# Single swaps in a nanobody designed against a BrnT family toxin

The target was a BrnT family toxin from Methylobacteriaceae, or possibly one domain of it.

Target sequence: MPITFDAAKSEWNRQERGMPFTMAERFDFDTALVREDVRETYAEPRFQALGKIGREVVFLVFSPTEDGFRVISLRKATKQERSVWLARHP

The site considered here comprised helical residues such as F29 and D30, strand residues including V34, E36, F47 and F62 to P64, and the loop segments A43 to P45 and T65 to G68. The binder was a 118-residue nanobody with three variable loops, CDR1 to CDR3.

Starting binder: ELQLVESGGGLVQAGGSLTVSCAASGFDFSTYTFHWSRQAPGKERELVATIARSGFTIYADTVKGRFTISRDNAKNTLYLQMNSLKPEDTAMYYCARIDRGDTPEFYWGQGTQVTVSG

Modelled complex:
């Protein structure tokens, strides 16, 4: 699955959160909870996804592309978000 | 001329199934990502499902497990199979193509109405 992203944002995220955006290549969309991100104004469509990379539940903001998706934001799920994901995946 | 034409909408009982289609013409269908969106009266349009040219799919959590997006590149046709329909699925359903050129933009079809009763 091809992903794209802003390299400077990915490096910032690696330094601040330990999560370079390349990790999103392993994001499990099959079990993710996905909703359209309506916080953005007139930009391209964006989605918020709560799902797994390996054993970690993460929060991914992305936009679909013709070949895959563009990573906009990536972080670990909060305690509340992880609980929401687990409740949907017994 | 670039065209996206939805069809297959109608009235269906809750718990039922329906497939809507989107016929495309005027461009190379096989190279694009396509979307299904819906708009219920008094609500904003929401994206329902996406299928990339690679076949990768994304679903909104409100339809995941019930709806299936698919494409047939030989027929230039996009499909949305809707199962276990609920009254809240009632909406005008639109297919869309996104152009990723210098300025991203959607091209939308005219829509097909799906009404779920009961």

Numbering was sequential along each chain and followed no antibody scheme. All complexes were computer models, and every binding outcome was a prediction drawn from them, not a measurement. Each mutant carried one swap in the parent, meaning the best binder up to that point.

Mutant 1. F56H put a smaller, more polar ring in the binder's CDR2. The parent could not be placed reliably on the target, so the contacts of F56 were unknown. Computed binding went down, and the mutant's placement was too uncertain to show why.

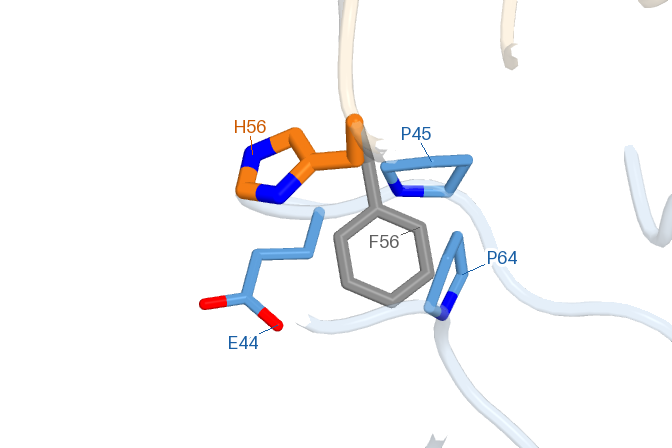
F56H with target E44, P45 and P64, the parent laid onto the mutant's pose, with the old side chain gray, the new one orange and target residues blue. Here and below, any dashes link polar atoms that lie close in one sampled model; the discussion ignores those that don't recur across predictions.

Mutant 2. I58T replaced a CDR2 isoleucine, whose partners were also unknown, with a smaller side chain bearing a hydroxyl. The swap was predicted to destabilize the complex. No dependable contacts emerged, although the loss of nonpolar surface may have mattered.

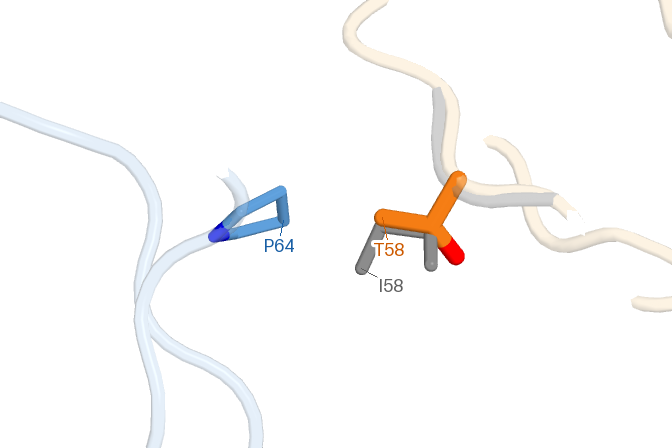
I58T with target P64, the parent laid onto the mutant's pose.

Mutant 3. R100Q removed the charge of a CDR3 arginine that had no established partner. Computed binding fell. The binding mode stayed unresolved, so weaker attraction to the acidic site was only a possible explanation.

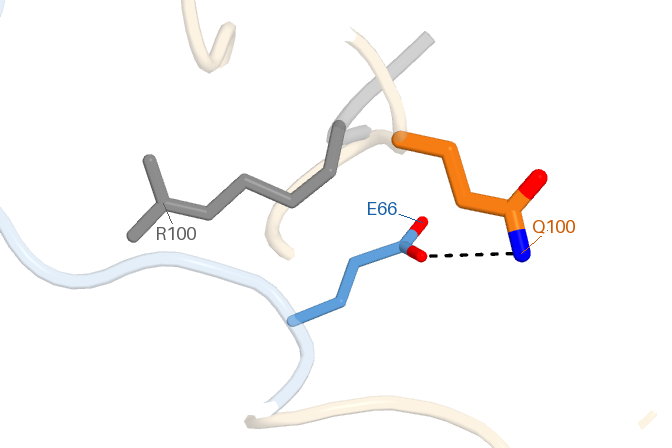
R100Q with target E66, the parent overlaid on the mutant's pose.

Mutant 4. F56N exchanged the CDR2 phenylalanine, still without known contacts, for a small polar amide. This lowered computed binding and yielded no trustworthy geometry. As with histidine, reduced hydrophobicity may have been the cost.

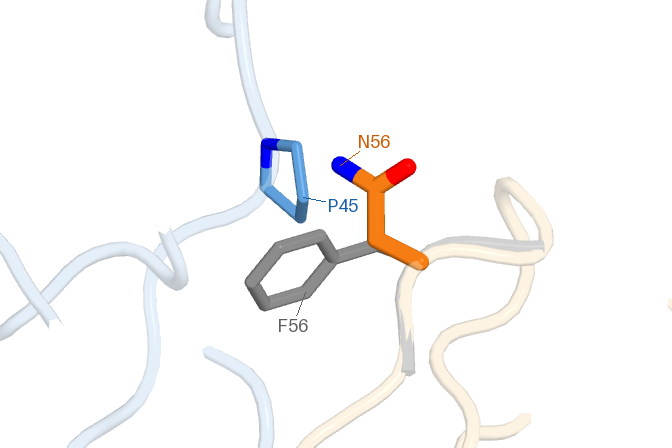
F56N with target P45, the parent superposed on the mutant's pose.

Mutant 5. R53W put a bulky aromatic ring in place of a CDR2 arginine whose contacts were undefined. A less stable complex was predicted. The model was too uncertain to separate lost charge from added bulk.

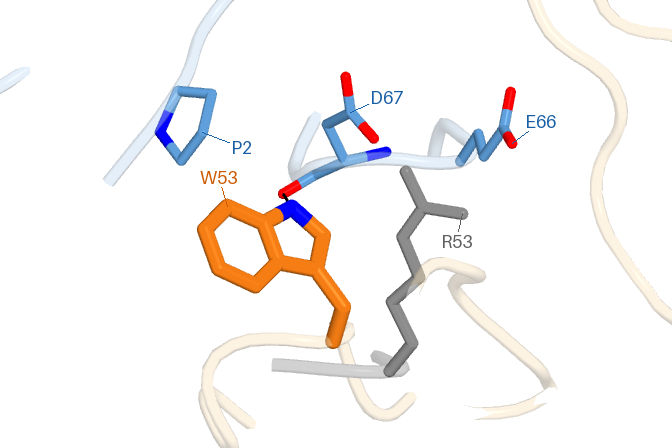
R53W with target P2, E66 and D67.

Mutant 6. A52K introduced a long, positive side chain at a CDR2 alanine with no assigned partner. Computed binding declined, and there were no reliable contacts to explain the change.

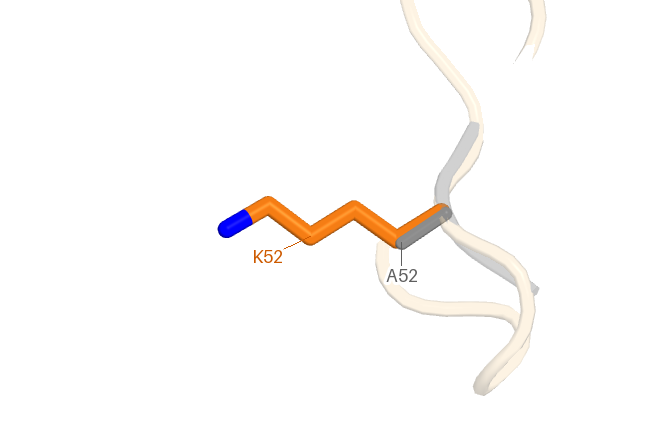
A52K, the parent laid onto the mutant's pose, with no target residue near enough to draw.

Mutant 7. I58M replaced the branched CDR2 isoleucine, its contacts still unknown, with flexible methionine. The swap was predicted to destabilize the complex, which remained poorly defined. Together with I58T, this suggested that isoleucine's shape mattered as well as its hydrophobicity.

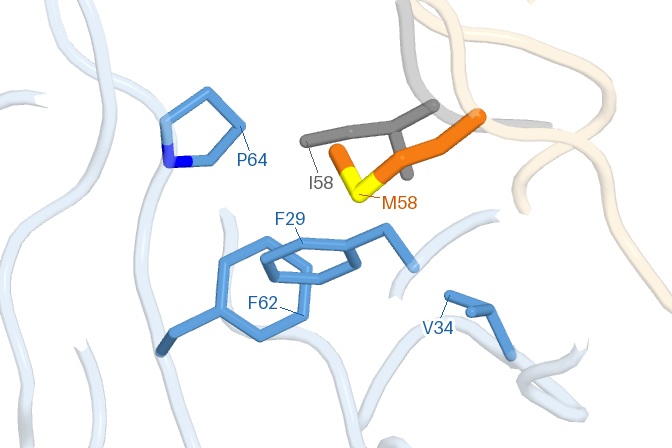
I58M with target F29, V34, F62 and P64.

Mutant 8. F56L kept this CDR2 position nonpolar but removed its ring, whose partners remained undetermined. Computed binding went down, again without a settled pose. Three different replacements had now fallen short, suggesting a preference for a large, nonpolar aromatic ring.

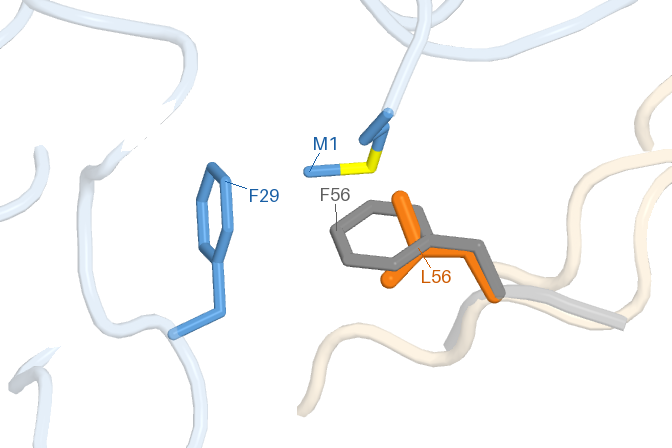
F56L with target M1 and F29.

Mutant 9. S54E added a negative charge at a CDR2 serine with no known contacts. The modeled complex lost stability. Repulsion from acidic target residues was plausible, but the uncertain placement could not confirm it. The starting design remained the parent.

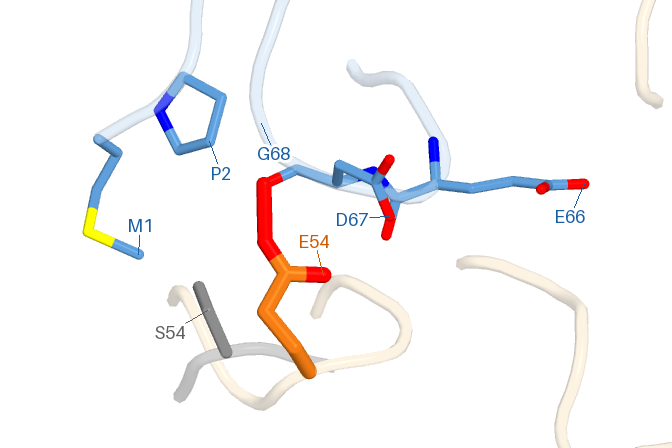
S54E with target M1, P2, E66, D67 and G68.

Mutant 10. F106W enlarged a CDR3 aromatic residue whose contacts could not be assigned. Computed binding went up, and the binder took a defined position. W106 packed against target P45 and formed a hydrogen bond to the backbone of target A43. Tryptophan has a ring NH that phenylalanine lacks, and this donor probably helped anchor CDR3 to the loop. The mutant became the parent.

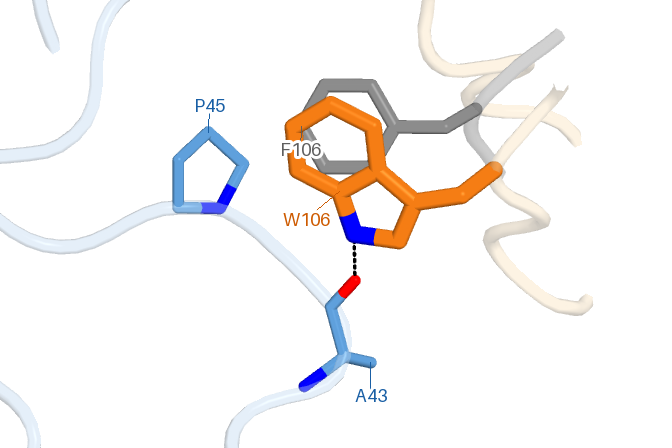
F106W with target A43 and P45.

Mutant 11. I98Y placed an aromatic ring in CDR3, where isoleucine had rested against target E44. The swap was predicted to stabilize the complex and was carried forward. Y98 lay against target A43, E44 and P45, so its broad ring probably covered the loop better. Other shifts may have contributed: binder L47 gained packing with target P45, and binder R100 gained a hydrogen bond to target S63. Meanwhile, R100 lost its salt bridge to target E66, and binder P104 lost contact with target A43 and E44.

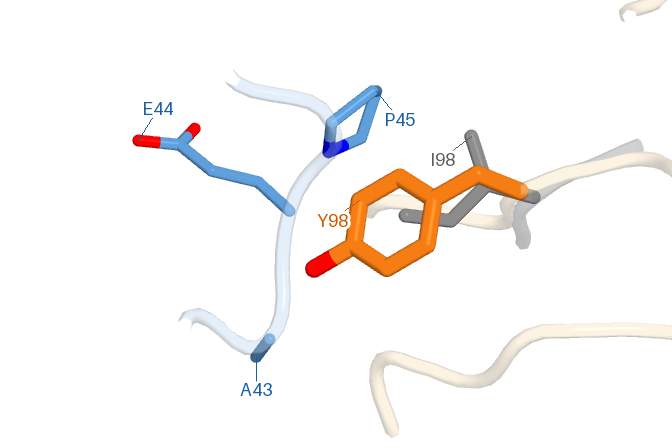
I98Y with target A43, E44 and P45.

Mutant 12. R100L substituted a shorter, nonpolar side chain for the CDR3 arginine. In the parent, R100 formed a salt bridge with target E44 and hydrogen bonds to target S63 and the P64 backbone, while lying near the like-charged target R70. Computed binding dropped sharply, and the binder could no longer be placed reliably. Leucine's side chain could supply none of those polar bonds, which apparently outweighed any repulsion from R70. This agreed with R100Q, and arginine was retained.

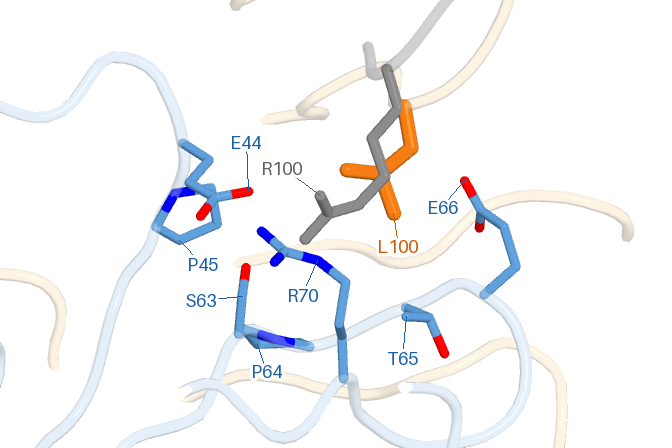
R100L with target residues including E44, S63, P64 and R70.

Mutant 13. Y32K put lysine in CDR1, where tyrosine had only grazed target E66. Computed binding was essentially unchanged, and the parent was kept. K32 made similarly marginal contact with E66, so the opposite charges seemed too loosely engaged to help.

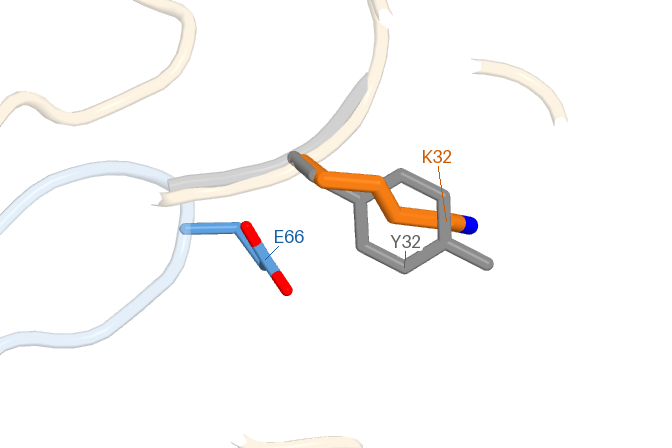
Y32K with target E66.

Mutant 14. Y32R replaced the same tyrosine, at the fringe of target E66, with arginine. Predicted stability stayed about level, and the swap was not adopted. Despite its longer reach, R32 also just brushed E66, suggesting that this position contributed little to the interface.

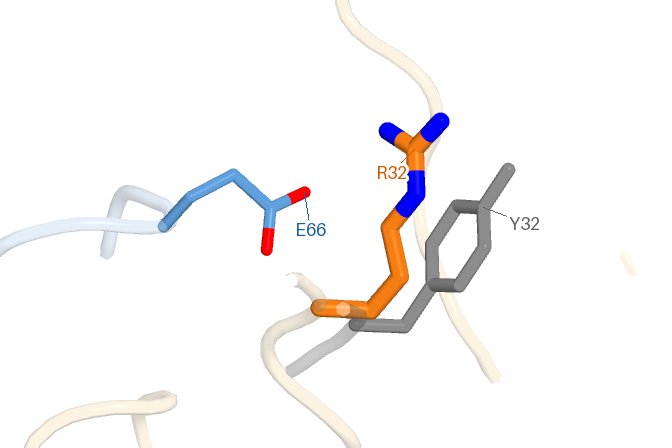
Y32R with target E66.

Mutant 15. A52L enlarged the CDR2 alanine, which made only faint contact with target T65 and E66. Computed binding rose greatly, and this mutant became the parent. L52 packed against target G68, while binder I58 lost its contact with target P64. Glycine has no side chain, and leucine probably filled space beside it that alanine had left open. Lysine had not helped here, perhaps because of its charge, although it was tested in a different parent.

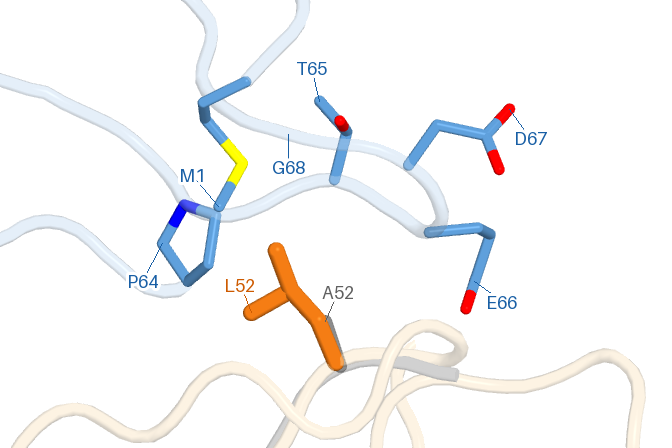
A52L with target M1 and P64 to G68.

Mutant 16. L52F exchanged the leucine lying against target G68 for a larger, rigid ring. The swap was predicted to destabilize the complex severely, and leucine was retained. F52 contacted target M1, P64 and G68. In addition, binder H35 gained packing with target P64, and binder I58 with target F29 and V34. These added contacts did not explain the loss, though the ring may have been too large and forced a less favorable fit.

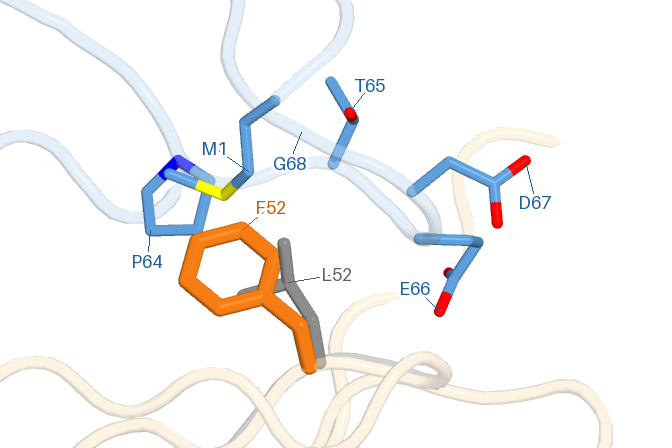
L52F with target M1 and P64 to G68.

The best design overall was mutant 15, which combined A52L, I98Y and F106W. Its computed binding was far above that of the starting design, and its interface was modeled with confidence.

Final binder: ELQLVESGGGLVQAGGSLTVSCAASGFDFSTYTFHWSRQAPGKERELVATILRSGFTIYADTVKGRFTISRDNAKNTLYLQMNSLKPEDTAMYYCARYDRGDTPEWYWGQGTQVTVSG

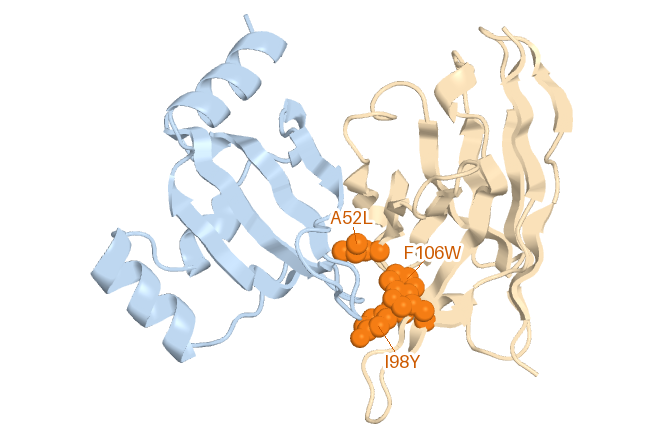
The whole final complex, with the target pale blue, the binder pale orange and the side chains changed from the start as orange spheres.

For this target, the predictions favored a binder that engaged both loop segments. Target A43 to P45 was best matched by broad aromatic side chains in CDR3, with Y98 covering the loop and W106 also bonding to its backbone. Binder position 100 favored arginine, which linked target E44 to S63 and P64. Beside target G68, binder position 52 favored a medium-sized aliphatic residue, with leucine far ahead of both alanine and phenylalanine.

Unchanged residues completed the modeled interface. Binder T33 formed hydrogen bonds with target T65 and E66, and binder R53 made a salt bridge with target D67. Binder F56 supplied nonpolar packing against target M1 and F29, as did binder I58 against target F62. Framework residues L47, D61 and K64 of the binder also contacted the target, but were never varied.

The predictions argued most strongly against leucine at binder position 100 and phenylalanine at 52. They also disfavored the tested replacements of binder R53, F56 and I58, along with lysine at 52, glutamate at 54 and glutamine at 100, although those results came from uncertain poses. Positive charge at binder position 32 brought no predicted benefit. Overall, the models favored charges with a partner within reach and side chains sized to the available space, and extra contacts alone did not ensure better computed binding.